# Editing a minibinder against a DinB-like domain-containing protein

The target is a DinB-like domain-containing protein from a Chloroflexota bacterium.

Target sequence: MTIEQKMDLIKRLTETHHALEKTIEGLNLELVVHADTGWKIRDILGHIATWDRVLIHTVQAFLEGSEYVIPGMAGDETDYNQEKVQEQIKLPTSQILQEWNQARKDFIEAVQQIPPEKLNDELAFPWGDERGSLTLMIEYMIEHDGEHREEILAAI

Starting binder sequence: MSPEELELHLAFRALRRAARKNPSHDLSDPVLRDAVERMGRAMRAFRASGEPDPRLEEMMENSPAHELLAEIEAAQ

All structures and changes in binding described here are computed predictions, and none has been checked by measurement.

## Step 1: L6F + A14D

What happens when the binder's first helix takes a phenylalanine at 6 and an aspartate at 14?

The pair is predicted to be beneficial and becomes the baseline. Leu6 rested only against the target's Glu139, whereas Phe6 also reaches Leu136, Tyr140 and Glu143. Position 14 has no lasting contact before or after, so the broad ring is the likelier cause. Elsewhere, the binder's Arg20 trades target Gly75 and Asp76 for a salt bridge with Asp129, and its Arg38 lets go of Glu143.

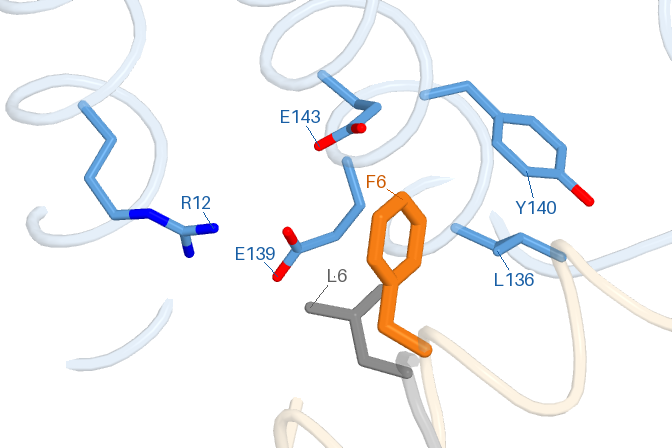
L6F beside target Leu136, Glu139, Tyr140 and Glu143, with the old side chain gray, the new one orange and target residues blue. Only one of the repeated predictions is pictured each time, with dashes for its possible hydrogen bonds; the text goes by what most predictions agree on, which may be fewer bonds.

## Step 2: L10I + R17S + R20Y

How does the first helix fare with isoleucine at 10 and neutral residues at 17 and 20?

By the model, it is far less likely to bind, and no reliable placement emerges. In the baseline, Leu10 lies against target Tyr140 and Glu143, Arg17 pairs with Glu77 and Asp129, and Arg20 also pairs with Asp129. Removing both positive charges from these acidic loops is a plausible cause, though isoleucine's different shape may contribute.

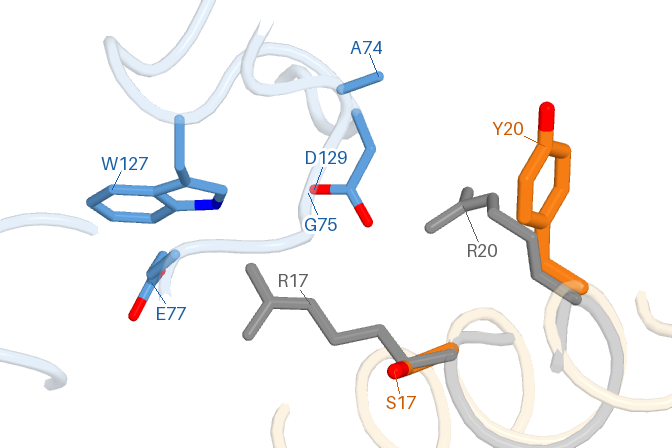
R17S and R20Y, overlaid on the earlier pose, near target Ala74, Gly75, Glu77 and Asp129.

## Step 3: H9M + K21R

What follows from methionine at binder position 9 and arginine at 21?

These edits are predicted to destabilize the complex greatly. Met9 touches target Leu136 just as His9 did, and Arg21 loses only the faint contact that Lys21 had with Asp76. The contacts do not explain so large a drop.

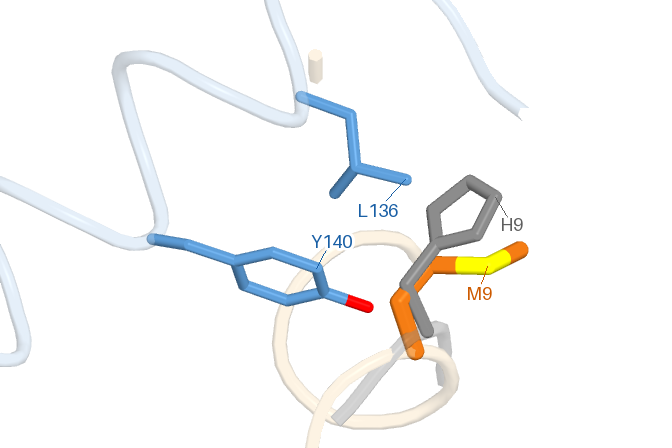
H9M beside target Leu136 and Tyr140.

## Step 4: L10K + R47K

What do lysines at binder positions 10 and 47 do?

They are predicted to stabilize the complex, and both are carried into the baseline. Lys10 gives up leucine's contact with target Tyr140 but keeps touching Glu143 and adds a salt bridge to it. Lysine probably suits this spot because its chain can pack while its tip meets the acid. Position 47, in the second helix, holds no steady target contact either way.

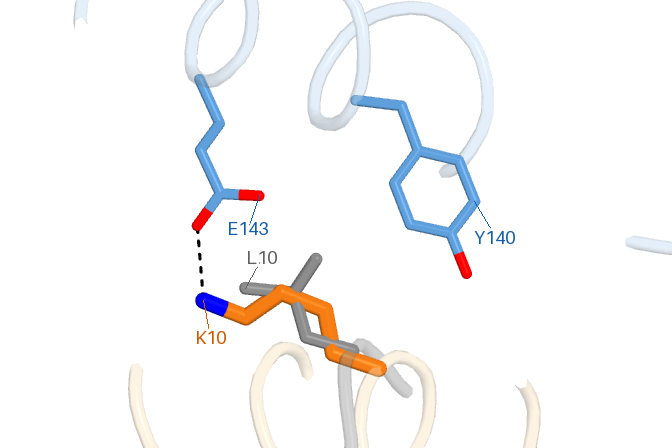
L10K beside target Tyr140 and Glu143.

## Step 5: R16Y + R17T

What if the binder's adjacent arginines become tyrosine and threonine?

The change is predicted to be strongly deleterious. Arg16 had a salt bridge to target Glu130 and a hydrogen bond to the Asp129 backbone, while Tyr16 merely grazes Asp129. Thr17 retains neither arginine's backbone hydrogen bond to Gly75 nor its bridges to Glu77 and Asp129. Lost charge pairing may be responsible, but this step cannot say which position matters more.

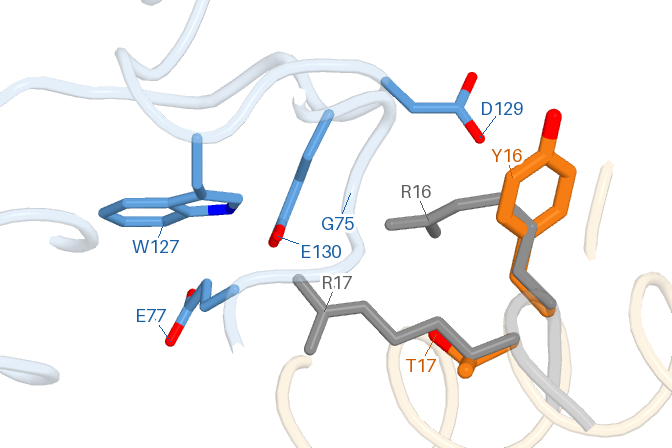
R16Y and R17T near target Gly75, Glu77, Asp129 and Glu130.

## Step 6: H9W + R20Q

How does the binder respond to a larger ring at 9 and glutamine at 20?

It becomes much less likely to bind, by the model, and shifts on the target. Trp9 reaches beyond Leu136 to Glu139, Tyr140 and Glu143, the patch that the binder's Phe6 occupies in the baseline. Gln20 leaves target Ala74 and Asp129 for Glu130 and Arg131, and the binder's Met1 slips off Leu136 and Glu139. Tryptophan's bulk may push the helix out of register, so wider contact at one position need not mean a better fit.

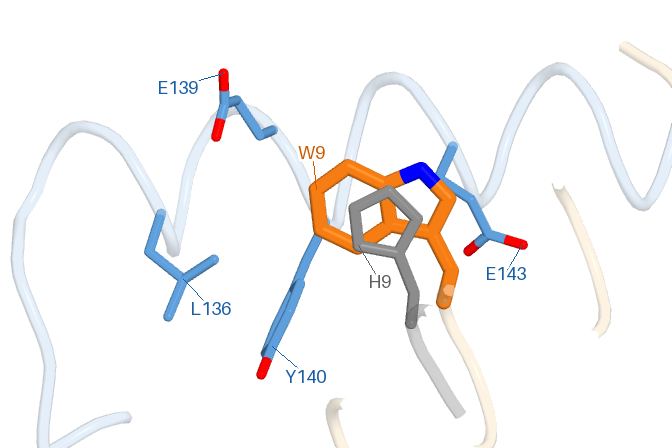
H9W near target Leu136, Glu139, Tyr140 and Glu143, with the old binder overlaid on the new pose.

## Step 7: R17H + R20V

What comes of histidine at binder position 17 and valine at 20?

The model rates this variant less likely to bind. His17 hydrogen-bonds to target Asp129 but lacks arginine's salt bridges and its hold on Gly75. Val20 loses both the Ala74 backbone hydrogen bond and the Asp129 bridge. Histidine's remaining polar link may soften the loss, though a short, mostly uncharged side chain seems only a partial substitute.

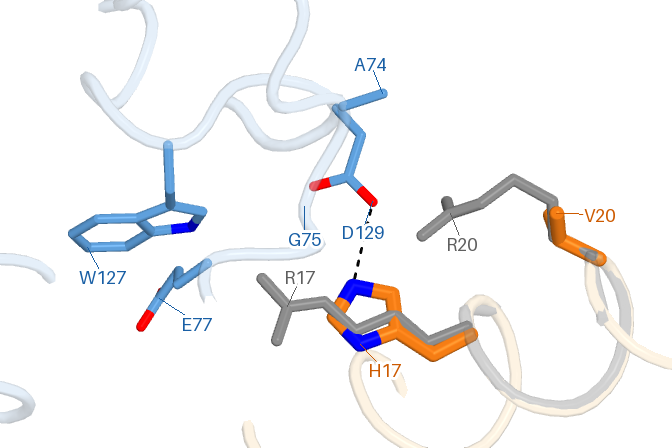
R17H and R20V near target Ala74, Gly75, Glu77 and Asp129.

## Step 8: F6I + R13K + R16K

What is the effect of isoleucine at binder position 6 with lysines at 13 and 16?

A large destabilization is predicted, with no dependable bound arrangement. The edits replace the Phe6 ring, the Arg16 that bridges to target Glu130, and the Arg13 that bridges to Glu77 and Glu130 while lying against Tyr140. Charge is unchanged, which suggests that shape matters: isoleucine has no flat face, and lysine lacks arginine's planar, hydrogen-bonding head.

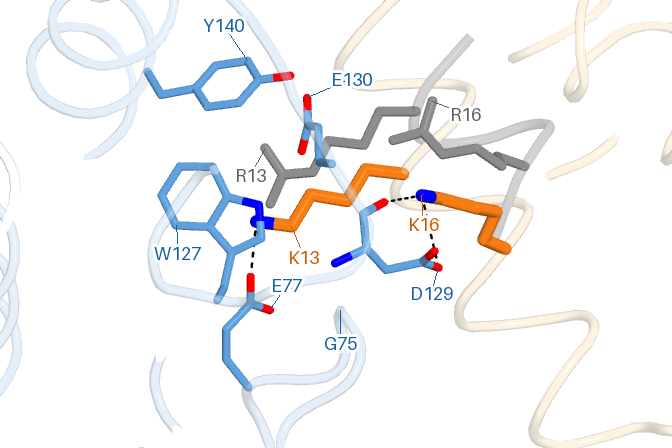
R13K and R16K near target Glu77, Asp129, Glu130 and Tyr140.

## Step 9: K10R + R20M

How do arginine at binder position 10 and methionine at 20 compare with the baseline?

Together they are predicted to be neutral, and the baseline stays. Arg10 reproduces lysine's packing and salt bridge with target Glu143. Met20 only brushes Ala74 and gives up the Asp129 bridge. Unless a gain at 10 hides a loss at 20, Arg20 is dispensable, which points toward position 17 in steps 2 and 7.

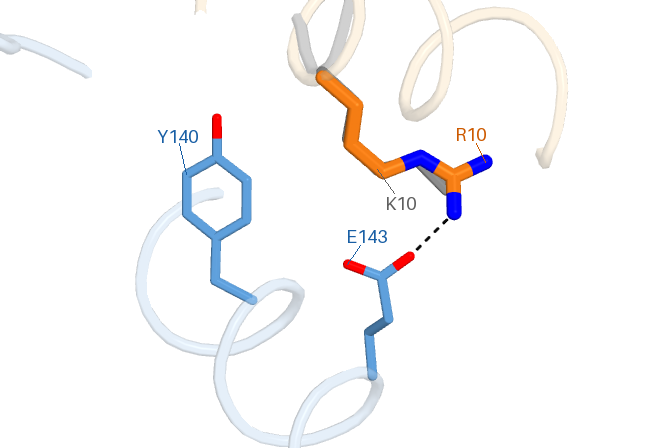
K10R beside target Tyr140 and Glu143.

## Step 10: R16E + R17F

What happens with glutamate at binder position 16 and phenylalanine at 17?

The pair is predicted to be highly deleterious. Glu16 has no steady contact, and Phe17 just skims target Gly75 and Asp76. The salt bridges from both positions vanish, as does the one from the binder's Arg20, and a new bridge from Lys10 to target Glu147 does not compensate. Target Asp129 and Glu130 may also repel the added negative charge.

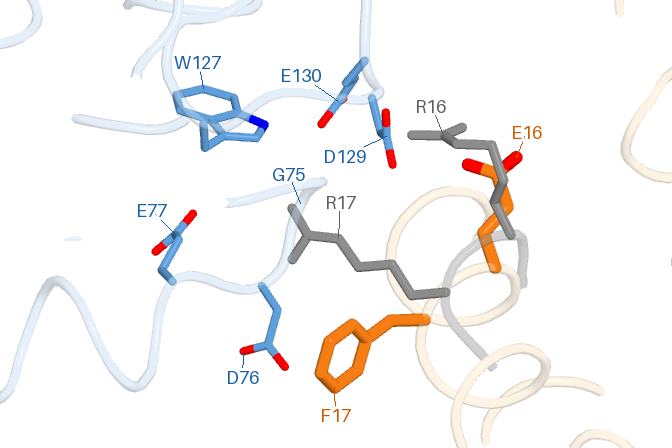
R16E and R17F near target Gly75, Asp76, Asp129 and Glu130.

## Step 11: H9M + R55M

What do methionines at 9 and at 55, in the binder's third helix, bring?

The binder is far less likely to bind, by the model, which finds no trustworthy pose. His9 lay against target Leu136, while Arg55 had no steady contact. H9M is shared with step 3, so suspicion falls on losing histidine's compact, polar ring, although neither step tests that edit alone.

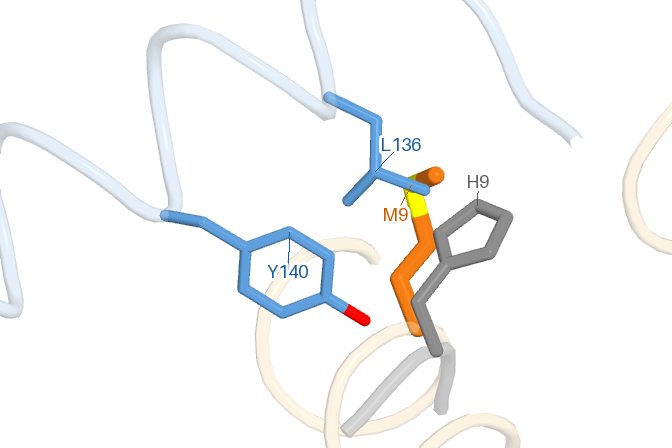
H9M, overlaid on the earlier pose, beside target Leu136 and Tyr140.

## Step 12: R16Y + E57Q + E58G

How does tyrosine at 16 fare alongside glutamine and glycine in the binder's third helix?

This combination is predicted to stabilize the complex and becomes the baseline. Tyr16 again only grazes target Asp129, giving up arginine's bridge to Glu130, and the binder's Arg13 loses its bridge to Glu77. Positions 57 and 58 have no steady contact before or after, so the contacts do not account for the gain. Removing two glutamates might help near an acidic surface. Since R16Y is tolerated here, R17T is the likelier cause of the drop in step 5.

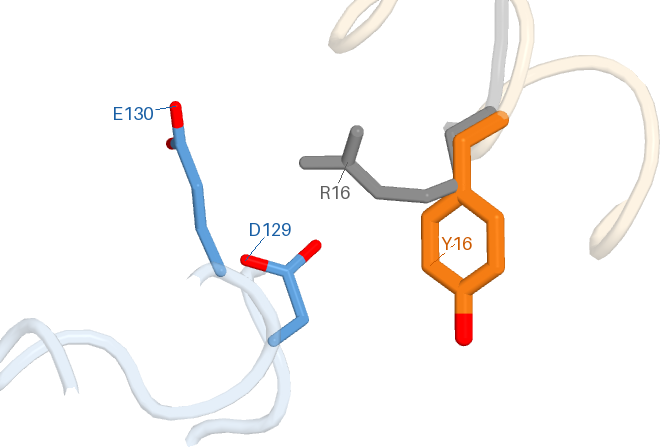
R16Y beside target Asp129 and Glu130.

## Step 13: R17Y + R20N

What results from tyrosine at binder position 17 and asparagine at 20?

The model makes binding much less likely. Tyr17 still lies against target Gly75 but loses the Asp129 salt bridge, and Asn20 keeps no hold on Ala74 or Asp129. The binder's Arg13 regains Glu77 and leaves Tyr140. With neither position offering Asp129 a positive partner, packing on the loop appears insufficient.

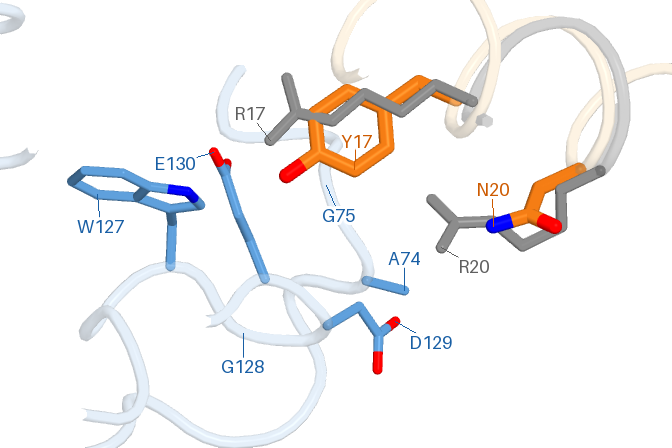
R17Y and R20N near target Ala74, Gly75 and Asp129.

## Step 14: F6L + R17M

What if binder position 6 returns to leucine while 17 becomes methionine?

The edits are predicted to destabilize the complex severely. Leu6 touches only target Tyr140, where the ring also covered Leu136, Glu139 and Glu143. Met17 rests against Gly75 and Asp76 but cannot form a salt bridge with Asp129. Both losses plausibly count, and the shrunken contact at 6 agrees with step 1.

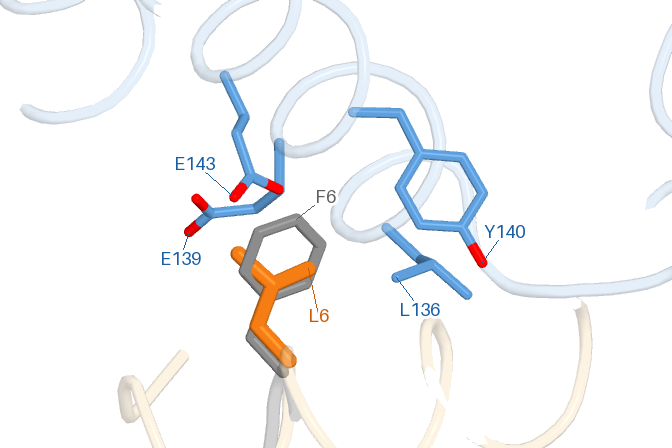
F6L beside target Leu136, Glu139, Tyr140 and Glu143.

## Step 15: M1S + R13F

How does the binder fare with serine at its N-terminus and phenylalanine at 13?

A strongly deleterious effect is predicted, and the binder's placement is uncertain. Met1 lay against target Leu136 and Glu139, while Arg13 combined packing on Tyr140 with a salt bridge to Glu130. Serine offers little nonpolar surface and phenylalanine no charge, so either edit could be responsible.

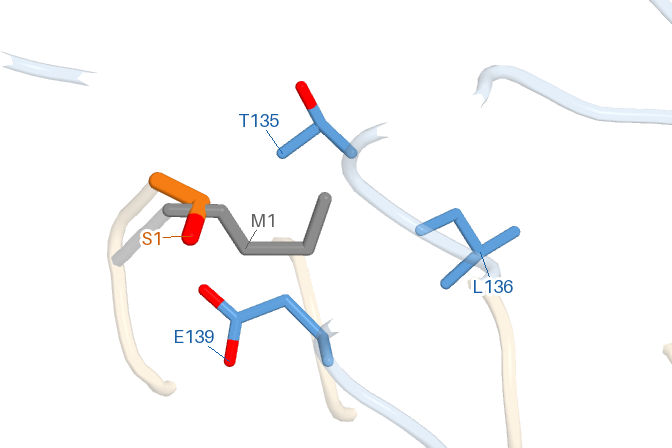
M1S, overlaid on the earlier pose, near target Thr135, Leu136 and Glu139.

## Step 16: M1T + K10S

What do small hydroxyl side chains do at binder positions 1 and 10?

They leave the binder far less likely to bind, by the model. Thr1 keeps the backbone hydrogen bond to target Glu139 and adds another, but loses methionine's packing there and on Leu136. Ser10 makes only glancing contact with Tyr140 and Glu143, without a salt bridge. The new hydrogen bond seemingly cannot replace what the longer side chains supplied.

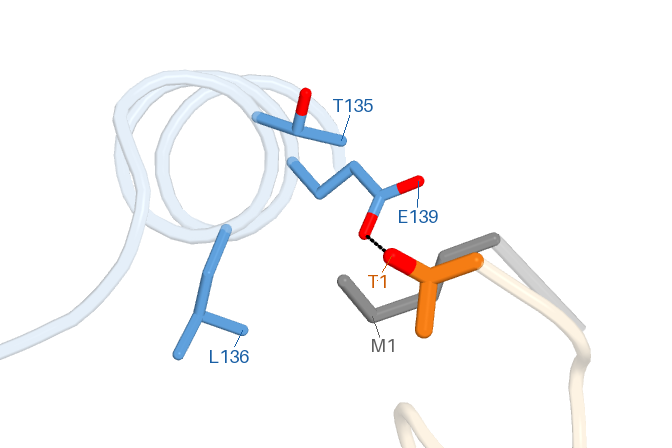
M1T near target Thr135, Leu136 and Glu139.

## Step 17: F6M + R17E

What follows from methionine at binder position 6 and glutamate at 17?

The predicted effect is highly deleterious, with no reliable model of the complex. Methionine swaps the ring lying across target Leu136 and Tyr140 for a flexible chain. Glutamate puts a negative charge where Arg17 paired with target Asp129, so repulsion may add to poorer packing.

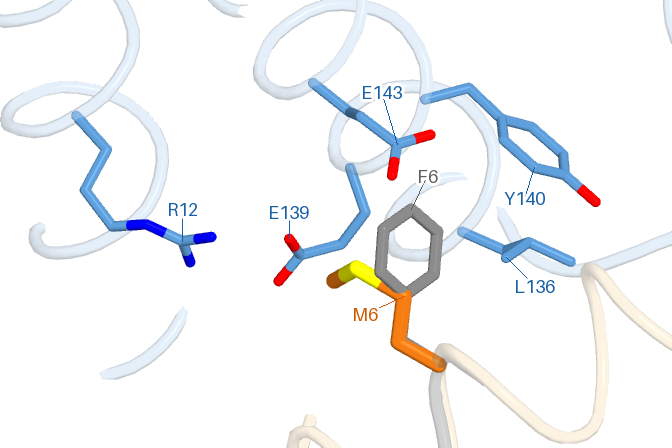
F6M, overlaid on the earlier pose, near target Leu136, Glu139, Tyr140 and Glu143.

## Step 18: F6R + Y16K

What happens when the binder's rings at 6 and 16 become positively charged side chains?

A large destabilization is predicted, and the model cannot place the binder with confidence. Tyr16 had only a faint contact with target Asp129, which makes the loss of Phe6 the likelier cause. Although target Glu139 and Glu143 border position 6, Leu136 and Tyr140 probably favor a nonpolar face over a charge.

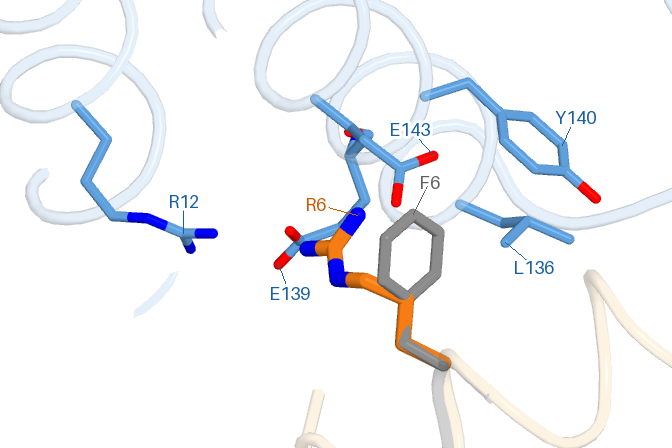
F6R, overlaid on the earlier pose, near target Leu136, Glu139, Tyr140 and Glu143.

## The resulting design and what the target wants

The best design is the baseline from step 12, carrying L6F + L10K + A14D + R16Y + R47K + E57Q + E58G. By the model, it is far more likely to bind than the starting design, and its interface is confidently predicted.

Final binder sequence: MSPEEFELHKAFRDLYRAARKNPSHDLSDPVLRDAVERMGRAMRAFKASGEPDPRLQGMMENSPAHELLAEIEAAQ

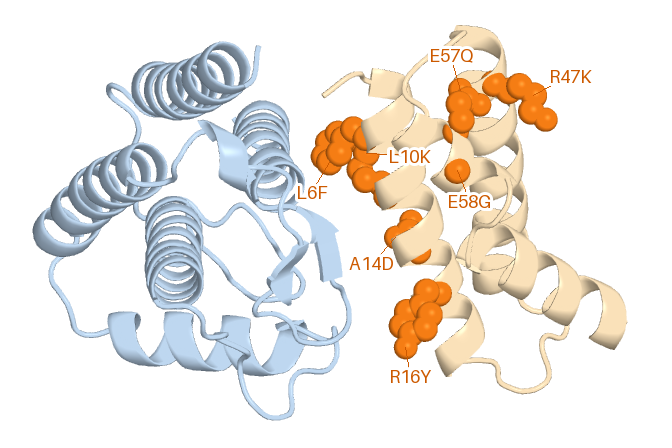
The whole final complex, with the target pale blue, the binder pale orange and side chains that differ from the start as orange spheres.

The predictions favor a binder whose N-terminus and first helix cover the target's Leu136 and Tyr140 and present positive charges to the surrounding acids. Because the edits came in groups, each preference is an inference.

Against the target's helix, they favor an aromatic ring at binder position 6, flanked by a long nonpolar Met1 and a compact His9. Position 10 suits lysine, or probably arginine, paired with target Glu143. Toward the loops, they favor arginine at 13, to meet target Glu130 and Tyr140, and arginine at 17, to meet Gly75 and Asp129. The binder's Arg20 adds links to target Ala74 and Asp129 but appears more replaceable, and position 16 need not be charged.

The predictions argue against giving up the binder's ring at 6, putting methionine or tryptophan at 9, using small polar residues at 1 and 10, or replacing Arg13. Above all, they disfavor a neutral or acidic residue at 17, since every variant lacking Arg17 is predicted to be less likely to bind.